Scientist: The target is arsenate reductase from Oxalobacteraceae, and the binder is a 121-residue nanobody.

Target sequence: MNTDITIYHNPRCTKSREALALLEQYSAQNKLQLHVIDYQKTPLTLAQLQAIQSQLATTVSSMVRDNEAEYAELNLAQADDVALLDAIAAHPKLLQRPIVVYRNRAVIGRPPELVHALFD

Starting nanobody: QVQLQESGGGLVQAGGSLRLSCTTSGFSSNVRLNSWFRQAPGEEREFVGAIRRRSGKTDYADSVKGRFTISRDNAKNTFYLQMNSLKTEDTAVYYCARISLNAPGGFEIVWGQGTQVTVSS

What is the site like?

Colleague: It centres on the target's C-terminal stretch, from Arg105 to Asp120, where a strand, a helix and loops mix hydrophobic and charged side chains. Numbering is sequential along each chain, without an antibody scheme. Nothing here is measured; all structures and effects on binding are computed.

Scientist: The first mutant has alanine in place of the binder's Arg32, in CDR1, and serine in place of Gly105, in CDR3. Is that harmful or helpful?

Colleague: Very helpful, by prediction, and this mutant becomes the incumbent, the design to build on. Arg32 hydrogen-bonds to the backbone of target Ala117 but lies near the target's positive Arg105. Alanine still rests against Ala117 and probably relieves the repulsion, while Ser105 only grazes target Ala57. Binder Arg52 also gains hydrogen bonds to target Tyr26 and the Phe119 backbone. This comparison cannot divide the credit between the swaps.

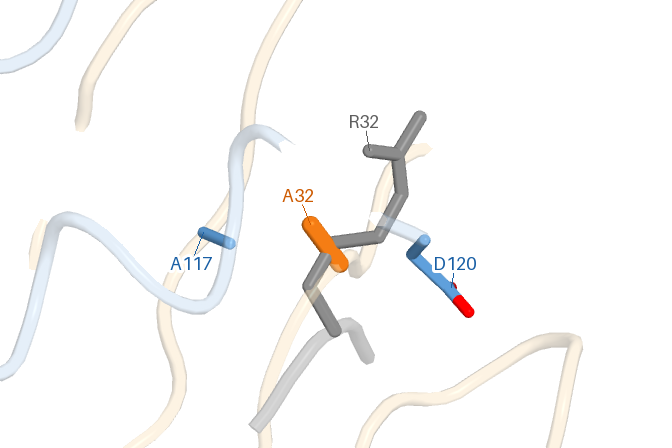
Alanine (orange) in place of binder Arg32 (gray), with target Ala117 and Asp120 in blue. These views use one predicted model apiece and draw its polar contacts as dashes; the text counts only contacts that most of the models share.

Scientist: How does glycine back in place of Ser105 alter the interaction?

Colleague: The predicted interaction is diminished, so serine contributes and stays. Either residue merely brushes target Ala57, with glycine also skimming Thr58, so the contacts offer little explanation.

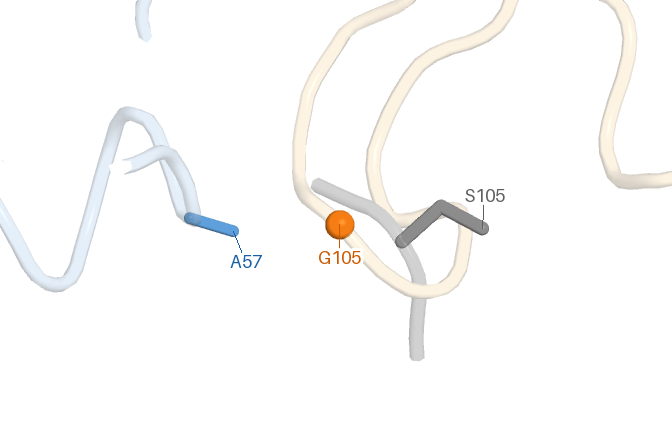
Glycine in place of binder Ser105, with target Ala57.

Scientist: Does methionine in place of Phe107, in CDR3, reduce the binder's hold?

Colleague: Yes, the modelled hold is reduced. Phenylalanine lies against target Val107, Ile108 and Leu114, and its backbone hydrogen-bonds to that of target Leu56. Methionine keeps only Val107 and Leu114, and some CDR2 hydrogen bonds disappear too. A broad ring probably covers this hydrophobic patch better than a flexible chain.

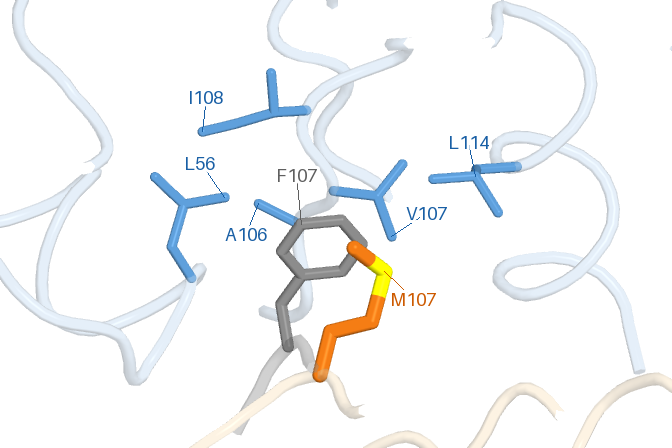
Methionine in place of binder Phe107, with target Leu56, Val107, Ile108 and Leu114.

Scientist: Does glutamine in place of Ile109, also in CDR3, tighten or loosen the complex?

Colleague: It loosens the computed complex. Isoleucine sits against target Leu114, whereas glutamine makes only glancing contact with Arg110, Pro111 and Leu114. A polar amide seems a poor partner for that leucine.

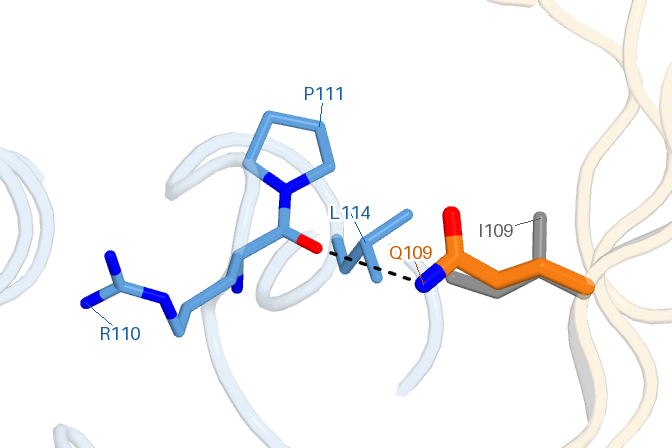
Glutamine in place of binder Ile109, with target Arg110, Pro111 and Leu114.

Scientist: True or false: lysine in place of Leu33, in CDR1, strengthens binding.

Colleague: False; predicted binding gets far weaker. Leucine nestles against His116 and Ala117 on the target helix. The lysine mutant cannot be placed reliably, so its contacts are unknown, though burying a charge there may be costly.

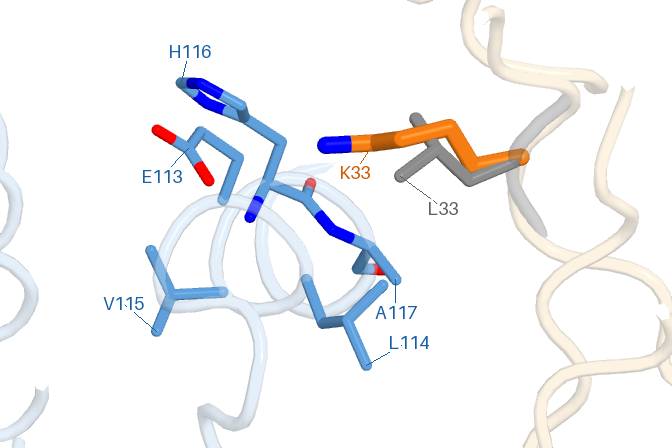
Lysine in place of binder Leu33, overlaid on the incumbent's pose, with target Glu113, His116 and Ala117.

Scientist: What does threonine in place of Arg54, in CDR2, do to recognition of the target?

Colleague: Recognition is predicted to suffer. Threonine keeps the backbone hydrogen bond to target Asp120 and trades arginine's packing there for a side-chain hydrogen bond. However, binder Ser55 loses its side-chain bond to Asp120, and binder Arg52 its bond to target Tyr26. Those losses may outweigh the gain.

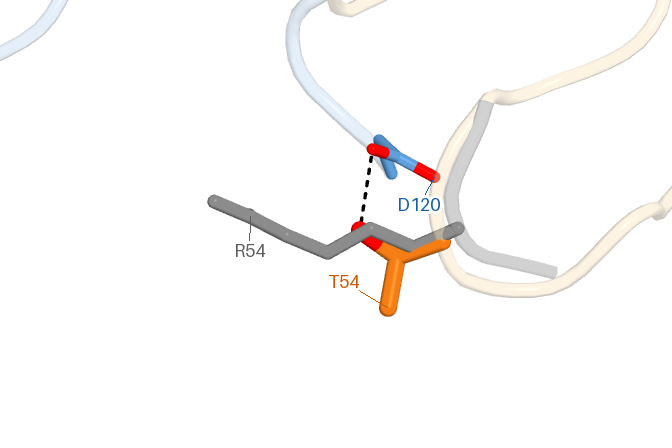
Threonine in place of binder Arg54, with target Asp120.

Scientist: Is glycine in place of Asn102, in CDR3, harmful or helpful?

Colleague: Helpful in the model, and this mutant is the new incumbent. Asparagine leans on target Arg105, which glycine hardly reaches. Since contact shrinks, the benefit may come from a loop shape that glycine adopts more easily.

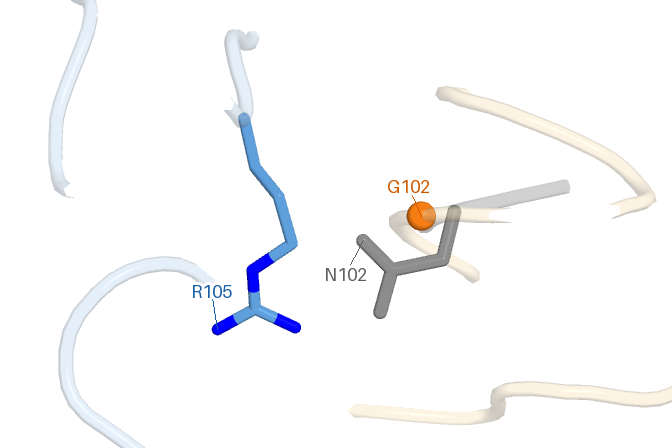
Glycine in place of binder Asn102, with target Arg105.

Scientist: How does serine in place of that Gly102 alter the interaction?

Colleague: The computed interaction is greatly diminished, so glycine stays. Its faint touch on target Arg105 gives way to no consistent contact at all. With asparagine and serine both behind glycine, I infer that the loop prefers no side chain here.

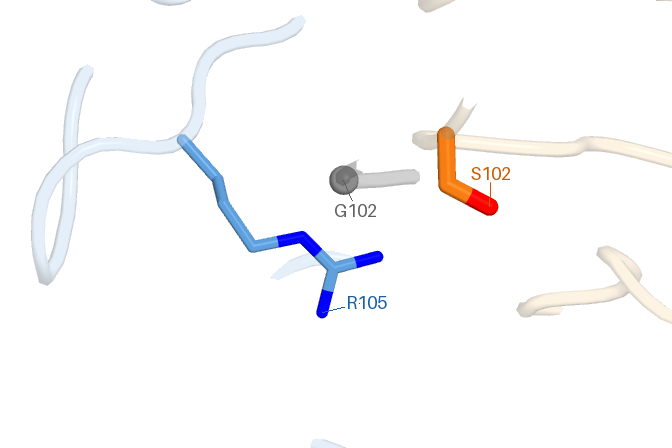
Serine in place of binder Gly102, with target Arg105.

Scientist: Does valine in place of Leu33 reduce the binder's hold?

Colleague: Yes, the expected hold is sharply reduced, and the mutant has no dependable modelled position. Valine is hydrophobic too, but it is shorter and branches nearer the backbone, so it may not reproduce leucine's fit against target His116 and Ala117.

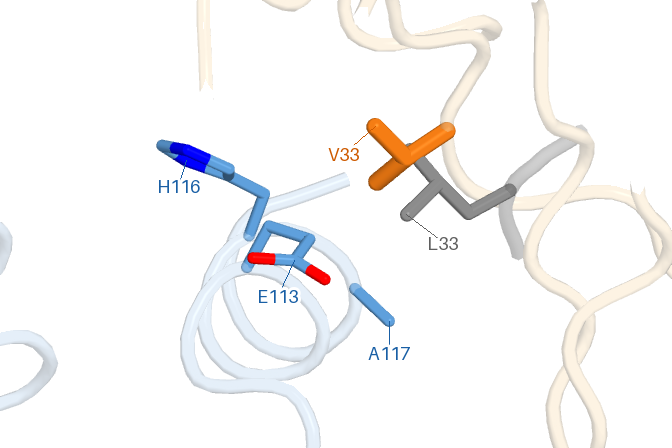
Valine in place of binder Leu33, with target Glu113, His116 and Ala117.

Scientist: Take phenylalanine in place of Arg54 together with leucine in place of Phe107. Does the complex tighten or loosen?

Colleague: The modelled complex loosens greatly. Phe54 keeps arginine's backbone bond and packing with target Asp120. Leu107 retains target Val107 and Leu114 but gives up Leu56, Thr58 and Ile108, and binder Arg52 exchanges its bond to target Tyr26 for one to His116. The reduced coverage resembles methionine's at 107, but neither swap can be blamed alone.

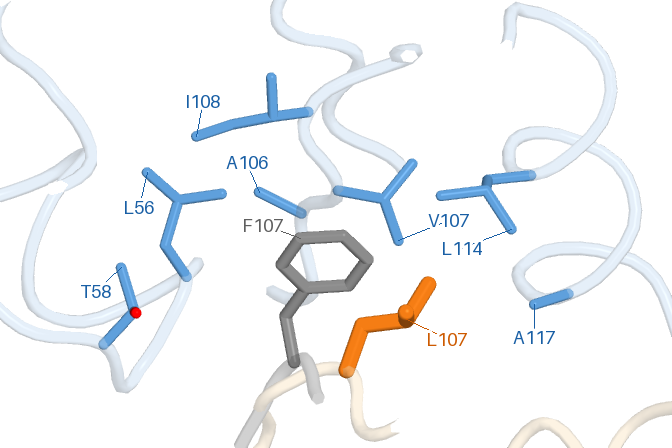
Leucine in place of binder Phe107, with target Leu56, Thr58, Val107, Ile108 and Leu114.

Scientist: True or false: glutamate in place of Asp59, in CDR2, strengthens binding.

Colleague: False; predicted binding is essentially unchanged, and the incumbent keeps aspartate. Both acids rest against target His116. Binder Arg52 loses its hydrogen bond to target Tyr26 but gains one to the His116 backbone, perhaps an even exchange.

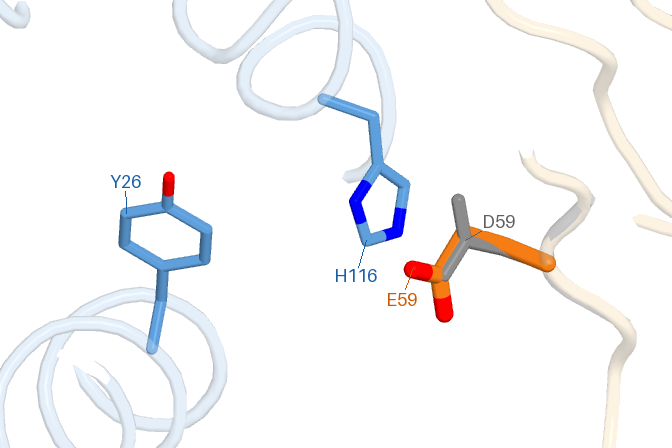
Glutamate in place of binder Asp59, with target Tyr26 and His116.

Scientist: How does tyrosine in place of Leu33 affect recognition?

Colleague: Predicted recognition suffers badly. Tyrosine meets target His116 and Ala117 as leucine does, but binder Ala32 loses contact with Ala117, and binder Arg52 loses its bond to target Tyr26. The larger ring may push its neighbours out of position.

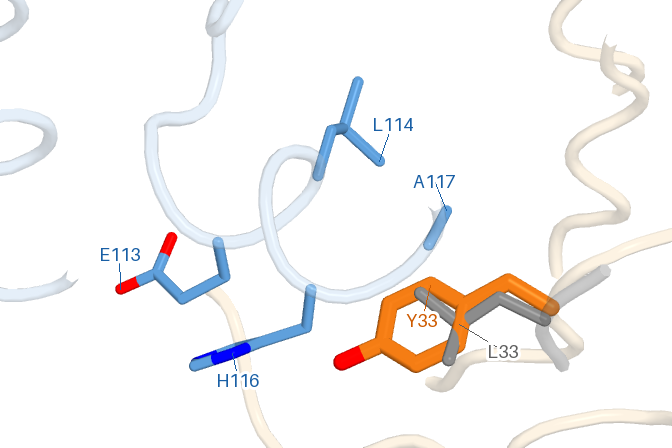
Tyrosine in place of binder Leu33, with target His116 and Ala117.

Scientist: In CDR3, is phenylalanine in place of Leu101, with asparagine in place of Ile109, harmful or helpful?

Colleague: Very harmful, by prediction. Leu101 touches target Arg105, Val107, Ala117 and Leu118, and phenylalanine loses Leu118. Asn109 gains a hydrogen bond to the backbone of target Arg110, but it and binder Phe107 no longer pack against target Leu114. Lost hydrophobic contact is a plausible cause, although each swap's share is unknown.

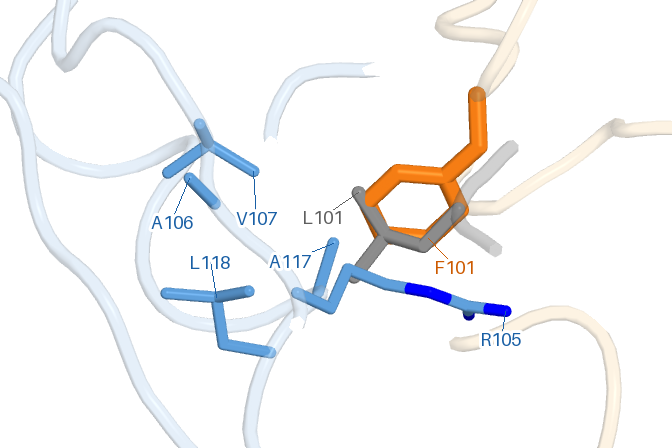
Phenylalanine in place of binder Leu101, with target Arg105, Val107, Ala117 and Leu118.

Scientist: How does glycine in place of Glu108, in CDR3, alter the interaction?

Colleague: The predicted interaction is enhanced, and this mutant takes over as incumbent. Neither residue makes lasting contact with the target, so contacts do not explain it. Glycine might let the flanking binder residues Phe107 and Ile109 settle with less strain.

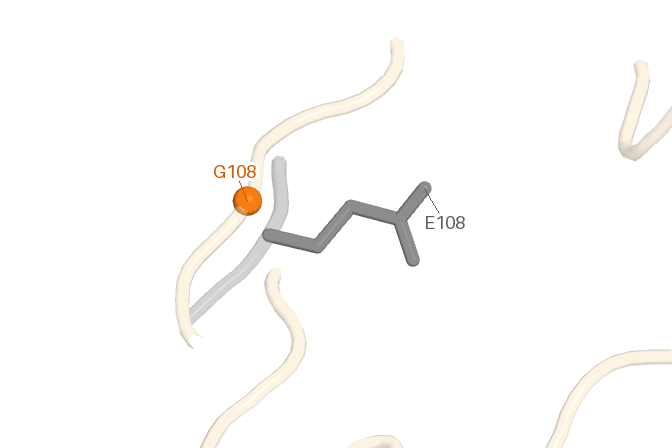
Glycine in place of binder Glu108, with no target residue near enough to draw.

Scientist: Does isoleucine in place of Leu101 reduce the binder's hold?

Colleague: No, the modelled hold is about the same, and leucine stays. Isoleucine loses target Val107 but keeps Arg105, Ala117 and Leu118. An aliphatic side chain of equal size apparently serves as well.

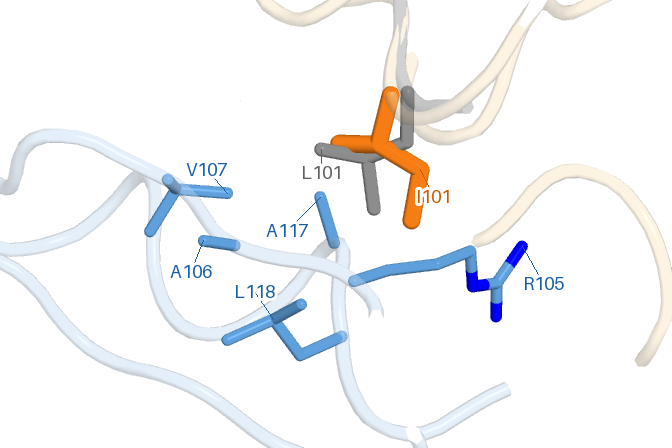
Isoleucine in place of binder Leu101, with target Arg105, Val107, Ala117 and Leu118.

Scientist: Does valine in place of Leu33, combined with histidine in place of Arg52 in CDR2, tighten or loosen the complex?

Colleague: It greatly loosens the computed complex, leaving no trustworthy arrangement to inspect. In the incumbent, Leu33 meets target His116 and Ala117, while Arg52 reaches target Tyr26, Phe119 and Asp120. Valine alone is already very unfavorable, so this says little about histidine.

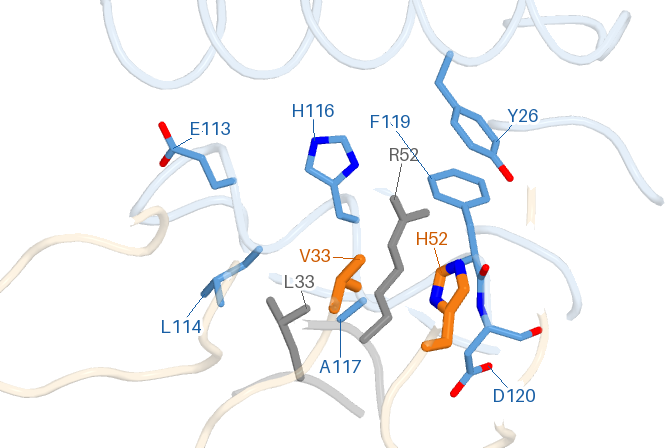
Valine in place of binder Leu33 and histidine in place of Arg52, with target Tyr26, His116, Ala117, Phe119 and Asp120.

Scientist: True or false: valine in place of Arg52 strengthens binding.

Colleague: False; binding is expected to get far weaker. Valine still touches target Asp120 but cannot make arginine's hydrogen bonds to Tyr26 and the Phe119 backbone, and binder Ser55 loses its bonds to Asp120. New contacts, including a salt bridge from binder Arg54 to Asp120, apparently fail to compensate. Arginine's long polar side chain may help position the whole loop.

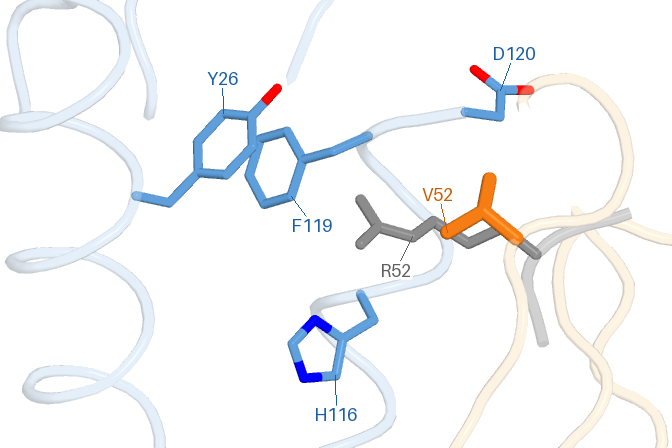
Valine in place of binder Arg52, with target Tyr26, His116, Phe119 and Asp120.

Scientist: Which design ranks best overall?

Colleague: The incumbent, with alanine in place of Arg32, glycine in place of Asn102, serine in place of Gly105 and glycine in place of Glu108. It ranks far above the start, and its interface is predicted with confidence.

Final nanobody: QVQLQESGGGLVQAGGSLRLSCTTSGFSSNVALNSWFRQAPGEEREFVGAIRRRSGKTDYADSVKGRFTISRDNAKNTFYLQMNSLKTEDTAVYYCARISLGAPSGFGIVWGQGTQVTVSS

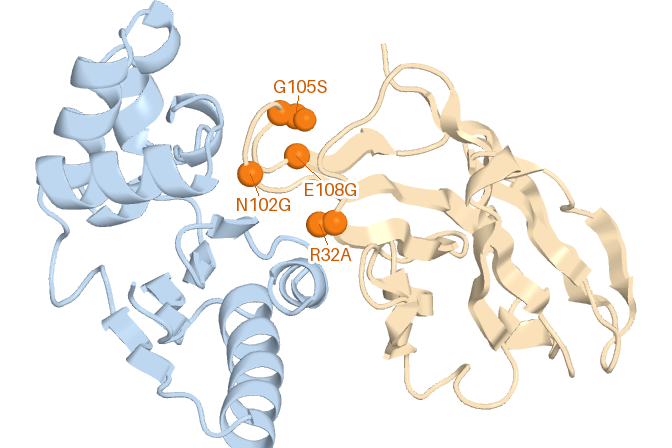
The final complex, with the target pale blue, the binder pale orange and side chains that differ from the start as orange spheres.

Scientist: What does this target want from a binder?

Colleague: The predictions favor closely fitted hydrophobic side chains. At binder position 33, against target His116 and Ala117, leucine does far better than valine, tyrosine or lysine. In CDR3 they favor leucine or isoleucine at 101, phenylalanine at 107 spanning target Leu56, Val107, Ile108 and Leu114, and isoleucine at 109 against that same Leu114.

At the polar edge they favor arginine at binder positions 52 and 54, with Arg52 bonding to target Tyr26 and Phe119, and the CDR2 backbone and Ser55 holding target Asp120. Either acid suits binder position 59. Small binder residues are preferred too: glycine at 102 and 108, serine at 105 and, less certainly, alanine at 32.

The predictions argue against polar amides facing target Leu114, smaller replacements for the binder's Phe107 or Arg52, and possibly positive charge beside target Arg105. They also suggest that a new hydrogen bond or salt bridge is a poor trade when it costs the surrounding contacts.